The target was a YbaY family lipoprotein from Variovorax, possibly a single domain of it. Its site combined several strands with neighboring loops, and offered a mix of hydrophobic, polar and charged side chains. The binder was a 114-residue nanobody, numbered sequentially along its chain rather than by an antibody scheme. Every structure and outcome here was a model prediction, and none came from an experiment.

Target sequence: MTGTVAYRERIALDPAAEVVVQLLDVSRMDAPSTVLAEQRFKADGRQPPFAYELKADAARIDPRMRYAVSARISRGEQLLFINDTQYSVLTQGNGTSANLVLVRVTQSPR

Starting nanobody: QVQLVESGGGLVQAGGSLRLSCAASGSISDYEEAGWYRQAPGKQRELVAAIYNGGLLYYADSVKGRFTLSRDNAKNTVYLQMNSLKPEDTAVYYCNVGGWGGYWGQGTQVTVSS

A model of the two together, with the target as the first chain:
Amino acid sequence: MTGTVAYRERIALDPAAEVVVQLLDVSRMDAPSTVLAEQRFKADGRQPPFAYELKADAARIDPRMRYAVSARISRGEQLLFINDTQYSVLTQGNGTSANLVLVRVTQSPR
Amino acid sequence: QVQLVESGGGLVQAGGSLRLSCAASGSISDYEEAGWYRQAPGKQRELVAAIYNGGLLYYADSVKGRFTLSRDNAKNTVYLQMNSLKPEDTAVYYCNVGGWGGYWGQGTQVTVSS
Repeated sequence: MTGTVAYRERIALDPAAEVVVQLLDVSRMDAPSTVLAEQRFKADGRQPPFAYELKADAARIDPRMRYAVSARISRGEQLLFINDTQYSVLTQGNGTSANLVLVRVTQSPR
Repeated sequence: QVQLVESGGGLVQAGGSLRLSCAASGSISDYEEAGWYRQAPGKQRELVAAIYNGGLLYYADSVKGRFTLSRDNAKNTVYLQMNSLKPEDTAVYYCNVGGWGGYWGQGTQVTVSS
């Protein structure tokens, strides 16, 4: 499982910002999604797109199930970017890569 | 273990309002995210509104100014006030804590007729 994480805003990330990418089993609606794989890395002076690789045991992938990739970017406890849509992968006619475009979490109450 | 129970969905005419409620069996303040997602037929699930640690709020562009997310910590409940509803708001709405990898409710149907 490979791909990129990006956003459309022209914003440089603090090197300490953390990118977290997860491969999820999203088949069940009545229980938490299962995390099959995860990669965490610091921006470390890099800018989008950030390449990622999720390693999951192919024997654990059931063709009847649904899988998705999710990502978020944080700086310390401050959440900066999230994916606002599901990025389906692996099964149901989907490929083995996803290029996520995240949205900025910027709102405060007005 | 958190169990989420949605209520407040239904059929409403365009321009109408609905208030969705989500009662949690566990503390929703323990999670970085609490909010609502939706999935229309033939479409992927999308984030509608969420509250994050530190009081940050997110609203999808398609609902800004019409939907208001609120939280009642004493009742351990999250609300979504939906005003000026449009047919494109028709979907199953899911309460969520913890984001894409977190806990989901069973969903409540919202149908907006023209």

In the starting model, binder W100 in CDR3 lay against target S70 and N83 through Q86, while Y103 rested on target P32. From CDR2, Y52, L56 and Y58 covered target L79, V103 and V105. E32 in CDR1 formed a salt bridge with target R72, and framework residues R45 and L47 made backbone hydrogen bonds to target Q86 and D84. Each step mutated the working design, the best nanobody up to that point, and was compared with it.

Step 1. G102K was expected to weaken binding severely. This CDR3 glycine had only grazed target A31, P32 and S33, and with lysine the model found no reliable binding arrangement. The loop may have needed glycine's flexibility or small size. The starting design was kept.

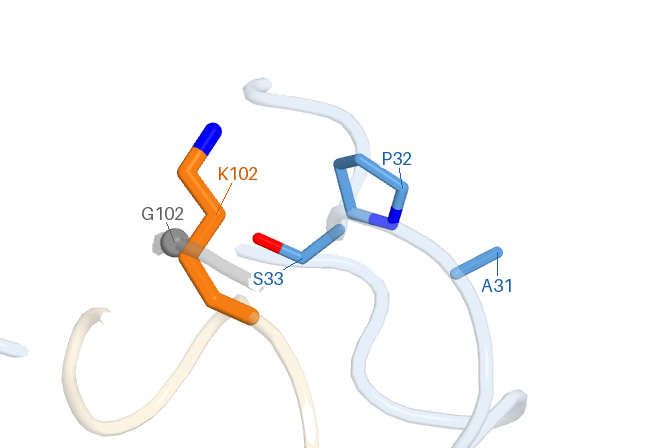
G102K beside target A31, P32 and S33, with the old side chain in gray, the new one in orange and target residues in blue. Only one of the repeated predictions is pictured each time, with dashes for its possible hydrogen bonds; the discussion ignores those that don't recur across predictions.

Step 2. Y52L, if tested, should come out far ahead of the working design. In CDR2, leucine kept the tyrosine's contacts with target L79 and V105 and added I82, suggesting that a compact aliphatic group suited this hydrophobic patch better. Binder Y58 also reached V105. The predicted gain came despite losing E32's salt bridge to target R72 and Y58's hydrogen bond to target D84. Y52L was carried forward.

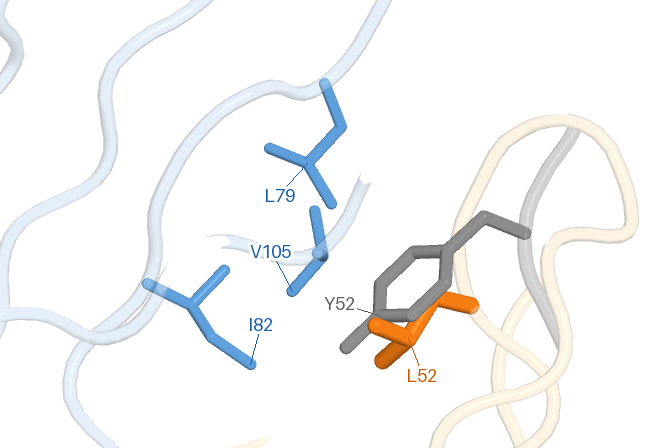
Y52L with target L79, I82 and V105.

Step 3. With G101L in place, the binder roughly matched the working design in predicted binding. The backbone hydrogen bond from this CDR3 position to target S33 survived, and leucine added contact with target L24. There was evidently room for a side chain but little reward, and glycine stayed.

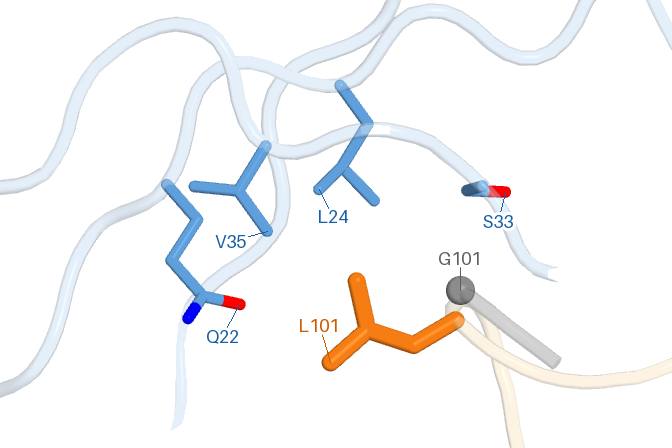
G101L with target Q22, L24, S33 and V35.

Step 4. The sequence containing G54Y was predicted to bind much more loosely. The CDR2 glycine had no stable contact, whereas tyrosine lay against target E77 and hydrogen bonded to it. Binder E32 regained target R72, and L56 reached target Q107. These added contacts did not explain the decline, and the mutation was set aside.

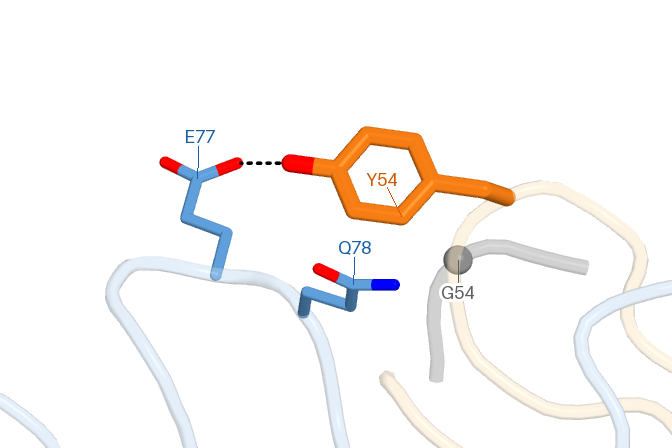
G54Y with target E77 and Q78.

Step 5. Introducing W100T sharply lowered the predicted affinity. Tryptophan had spread across target S70 and N83 through Q86, with a hydrogen bond to the N83 backbone. Threonine gave no dependable complex, probably because it could not replace that broad ring and its well-placed NH. W100 was retained.

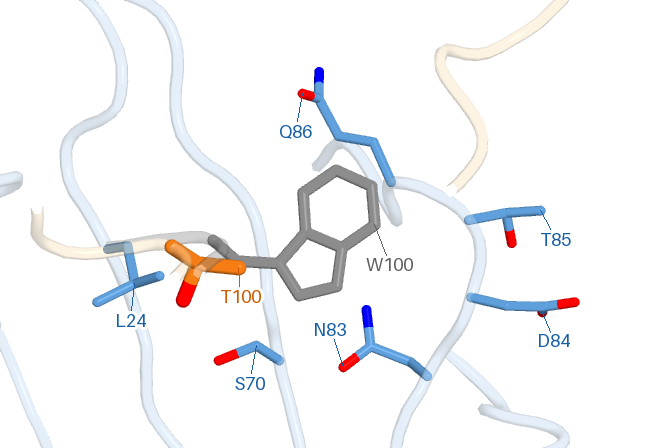
W100T laid onto the earlier design's pose, with target L24, S70 and N83 through Q86.

Step 6. With E33T and N53D together, the nanobody likely ranked far below the working design as a binder. E33 in CDR1 had formed a salt bridge with target R72, and N53 in CDR2 had only brushed target L79. The variant could not be placed with confidence. Losing the charge pair or putting an acid near a hydrophobic residue could each have hurt, and neither mutation was kept.

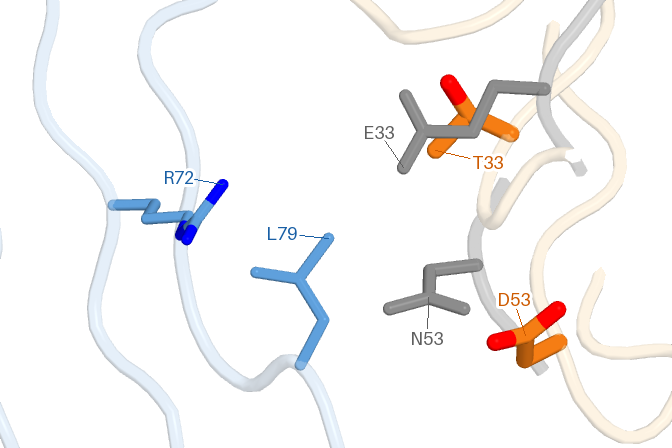
E33T and N53D with target R72 and L79.

Step 7. G55D was expected to leave binding about as it was. Neither residue made lasting contact from this CDR2 position, although neighboring L56 gained target Q107. The charge was presumably tolerated because it stayed clear of the interface. The working design was unchanged.

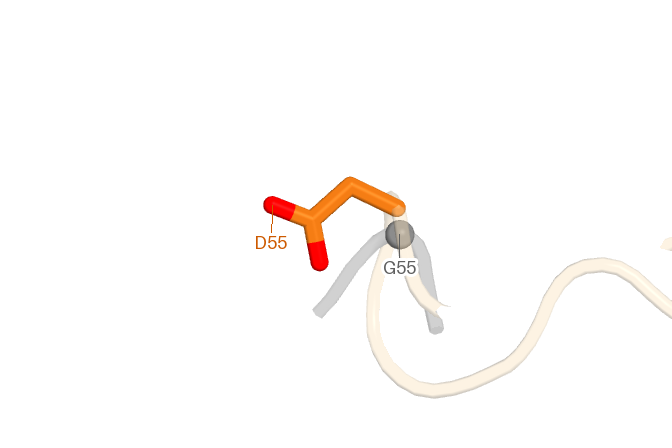
G55D, with no target residue close enough to be drawn.

Step 8. Y58K, if tested, should come out about level with the working design. Tyrosine had covered target V103 and V105. Lysine kept V103 and hydrogen bonded to the backbone of target R104, so its long carbon chain and terminal amine seemed a fair exchange for the ring. Tyrosine stayed.

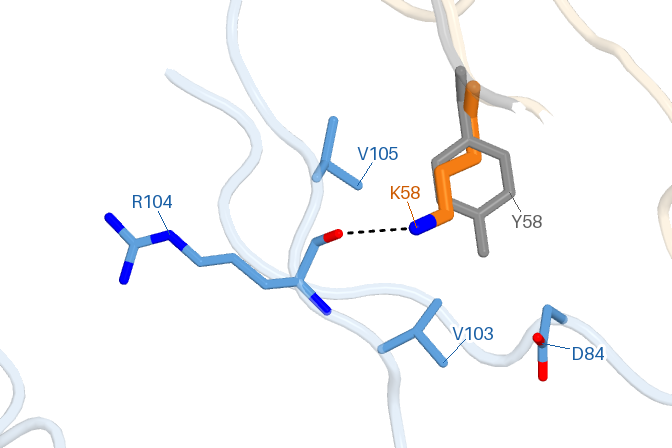
Y58K with target D84, V103, R104 and V105.

Step 9. With W100H and Y103E in place, the binder fell far short of the working design in predicted binding. No credible complex emerged. Histidine offered a smaller ring to the surface around target N83, while glutamate replaced a tyrosine lying along target D30, A31 and P32, possibly setting acid against acid. Their effects could not be separated, and both were dropped.

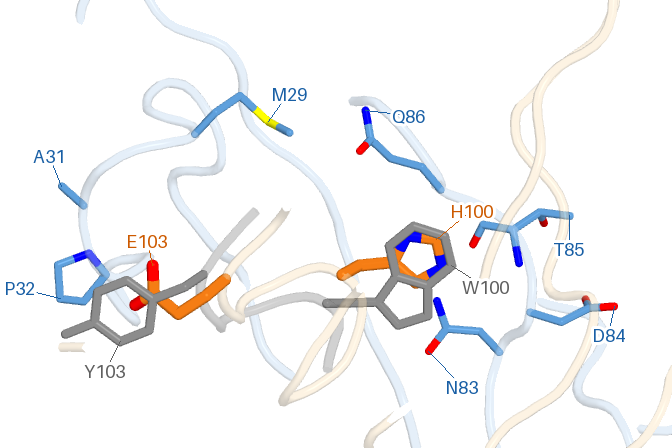
W100H and Y103E with target M29, A31, P32 and N83 through Q86.

Step 10. The sequence containing L56S bound much more loosely in the prediction. Leucine had rested on target V105 and T106, while serine touched only Q107. The salt bridge to target R72 also passed from binder E33 to E32. Lost nonpolar cover over V105 was a plausible cause, and L56 was kept.

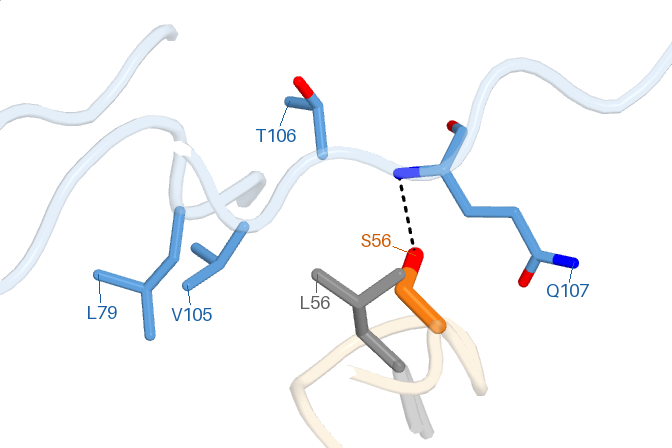
L56S with target L79, V105, T106 and Q107.

Step 11. Introducing Y58A greatly lowered the computed affinity. Alanine removed the ring that had covered target V103 and V105, and the model no longer settled on a trustworthy complex. Since lysine had been tolerated, the position seemed to need reach more than aromaticity. The mutation was discarded.

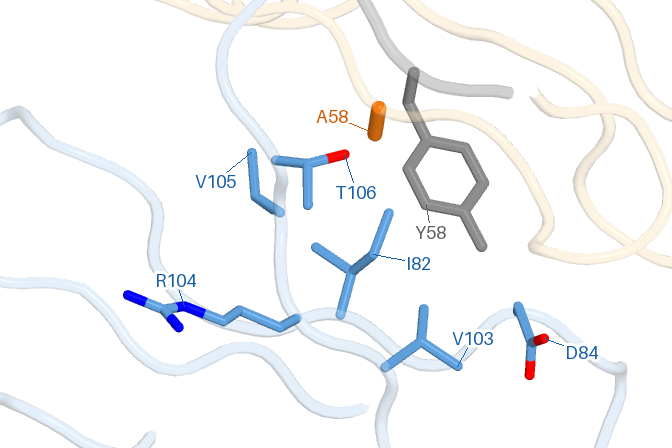
Y58A with target I82, D84 and V103 through T106.

Step 12. With N53L and W100E, the nanobody likely ranked far below the working design, and its placement on the target became uncertain. N53 had hardly engaged target L79, whereas W100 had made extensive contact. Replacing its ring with an acid near target D84 was the more obvious suspect, though the pair did not isolate it. Neither was adopted.

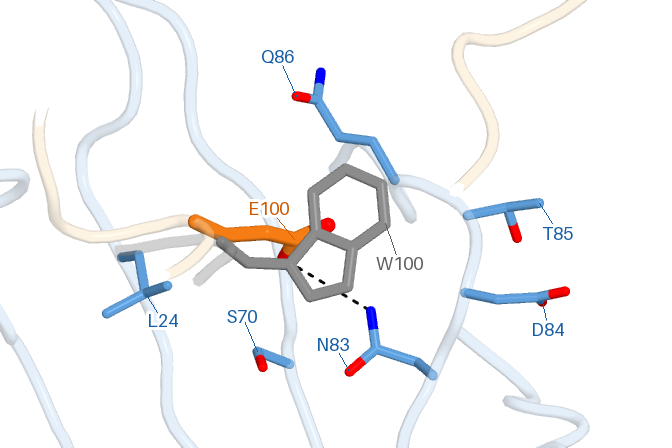
W100E with target L24, S70 and N83 through Q86.

Step 13. N53W with L56Q was expected to weaken binding. Tryptophan extended a marginal contact with target L79 across S74, E77, Q78 and L79. Glutamine kept target V105 and hydrogen bonded to the L79 backbone, but lost T106, and binder Y58 slipped off V105. Poorer hydrophobic cover there may have outweighed the additions. The pair was left behind.

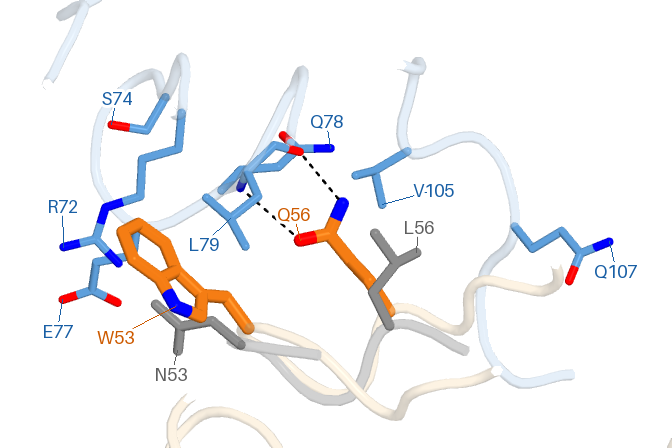
N53W and L56Q with target R72, S74, E77, Q78, L79, V105 and Q107.

Step 14. G54Y with Y103I, if tested, should come out ahead of the working design. Y54 again lay against target E77 and hydrogen bonded to it, and I103 kept the tyrosine's contacts with target D30, A31 and P32. Binder Q1 gained P32, while E33 lost its salt bridge to target R72. Because G54Y alone had fared badly, Y103I made the difference in this background, perhaps by fitting the loop more snugly. Whether Y54 helped at all remained unknown. Both were carried forward.

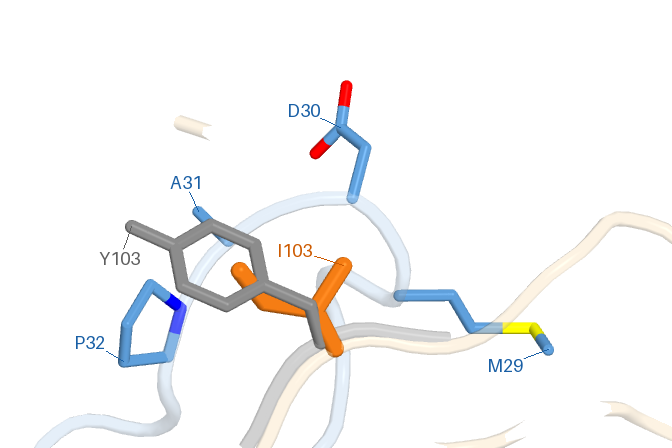
Y103I with target M29, D30, A31 and P32.

Step 15. With A34L in place, the binder was predicted to outperform the working design. Neither residue at this CDR1 position held contact with the target, but adjacent E33 recovered its salt bridge with target R72. Leucine may have acted indirectly, filling space within the nanobody and positioning its neighbor. A34L joined the working design.

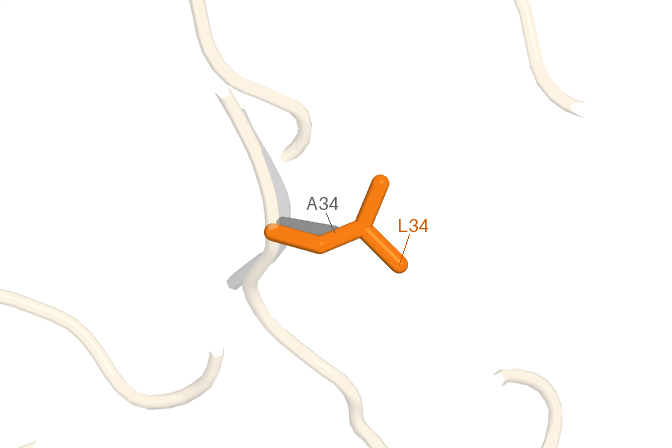
A34L, with no target residue near enough to be shown.

Step 16. The sequence containing L57Y and W100N was predicted to bind far more loosely, with no well-defined complex. L57 in CDR2 had only skimmed target T106 and S108. Asparagine at 100 could still donate a hydrogen bond, but lacked the ring that had covered target N83 through Q86. That loss was a likely cause, though L57Y could have contributed. Both were dropped.

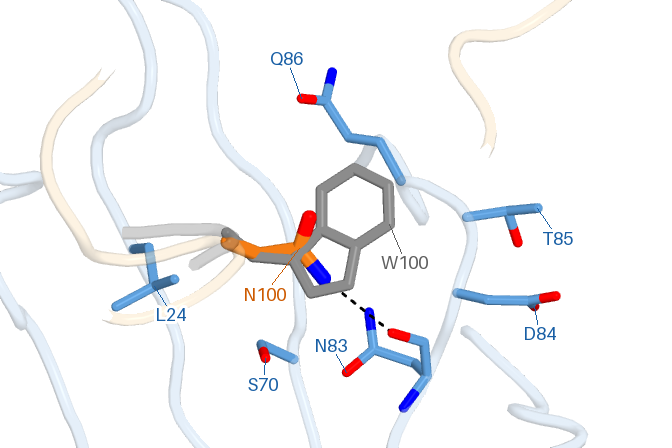
W100N with target L24, S70 and N83 through Q86.

Step 17. Introducing G101P steeply lowered the predicted affinity and left the binding arrangement unresolved. Glycine, like leucine earlier, had made a backbone hydrogen bond with target S33. Proline has no backbone NH and restricts loop shape, either of which could have disrupted that pairing. G101 stayed.

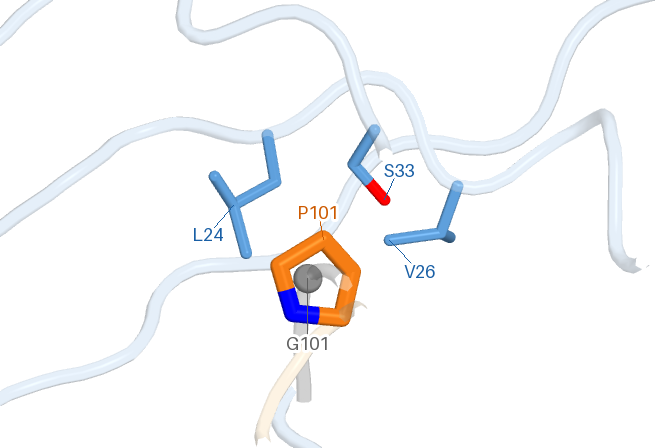
G101P laid onto the earlier design's pose, with target L24, V26 and S33.

Step 18. With L56P, the nanobody likely ranked below the working design as a binder. Leucine had spanned target V105, T106 and Q107, while proline held no steady contact. Binder N53 gained a hydrogen bond to the target E77 backbone, but Y54 no longer lay against E77. As with serine and glutamine, leucine's nonpolar reach seemed hard to replace, and it was retained.

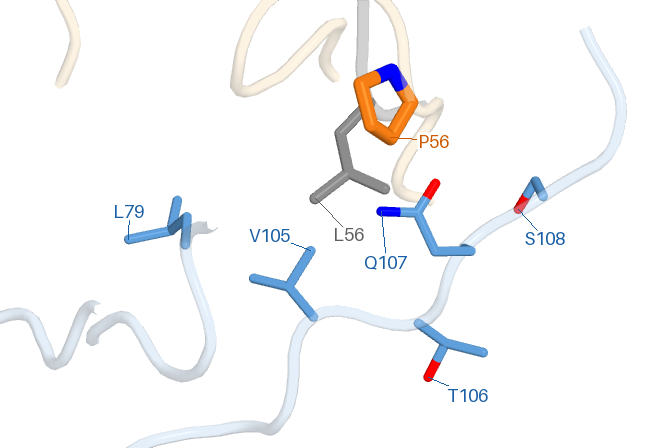
L56P with target L79 and V105 through S108.

Step 19. W100R was expected to weaken binding drastically. Arginine offered length, hydrogen bond donors and a charge opposite to target D84, yet gave no reliable complex. The surface from N83 to Q86 apparently favored the broad, rigid tryptophan ring, which was kept.

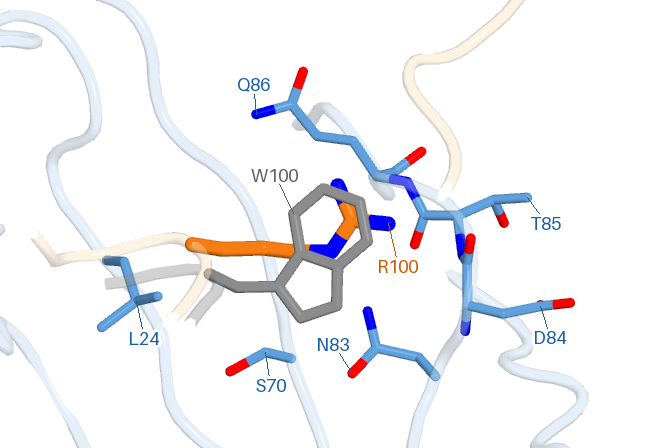
W100R laid onto the earlier design's pose, with target L24, S70 and N83 through Q86.

The best design overall carried A34L, Y52L, G54Y and Y103I. It was predicted to bind far better than the start, with a confidently modelled interface.

Final nanobody: QVQLVESGGGLVQAGGSLRLSCAASGSISDYEELGWYRQAPGKQRELVAAILNYGLLYYADSVKGRFTLSRDNAKNTVYLQMNSLKPEDTAVYYCNVGGWGGIWGQGTQVTVSS

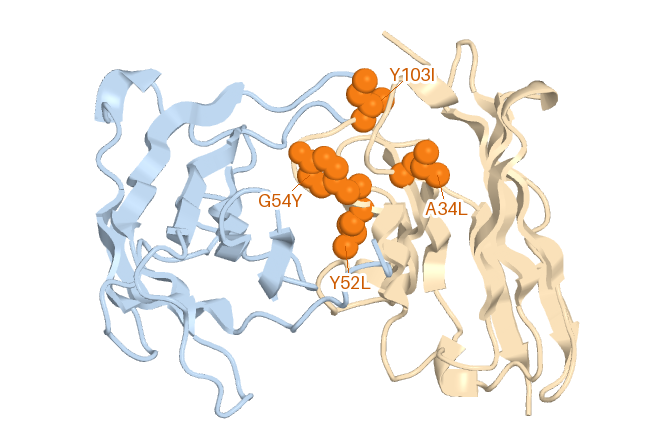
The whole final complex, with the target in pale blue, the binder in pale orange and side chains that differ from the start as orange spheres.

The predictions favored tryptophan at binder position 100, covering target N83 through Q86 and hydrogen bonding to the N83 backbone. Around target L79, V103 and V105, they favored leucines at binder 52 and 56 and a long side chain, tyrosine or lysine, at 58. Along the target loop from D30 to S33, they favored a backbone at binder 101 able to pair with S33, glycine over lysine at 102, and isoleucine at 103, at least alongside Y54. Leucine at binder 34 helped without touching the target, and accompanied a restored salt bridge from E33 to target R72. The framework completed the interface, with backbone bonds from R45, L47 and W104 to target Q86, D84 and M29, though it was never varied.

The changes to avoid, by these predictions, were replacing W100, shortening 58 to alanine, putting serine or proline at 56, and placing proline at 101. Extra contacts alone did not ensure better predicted binding, and the favored designs preserved hydrophobic fit and backbone pairing.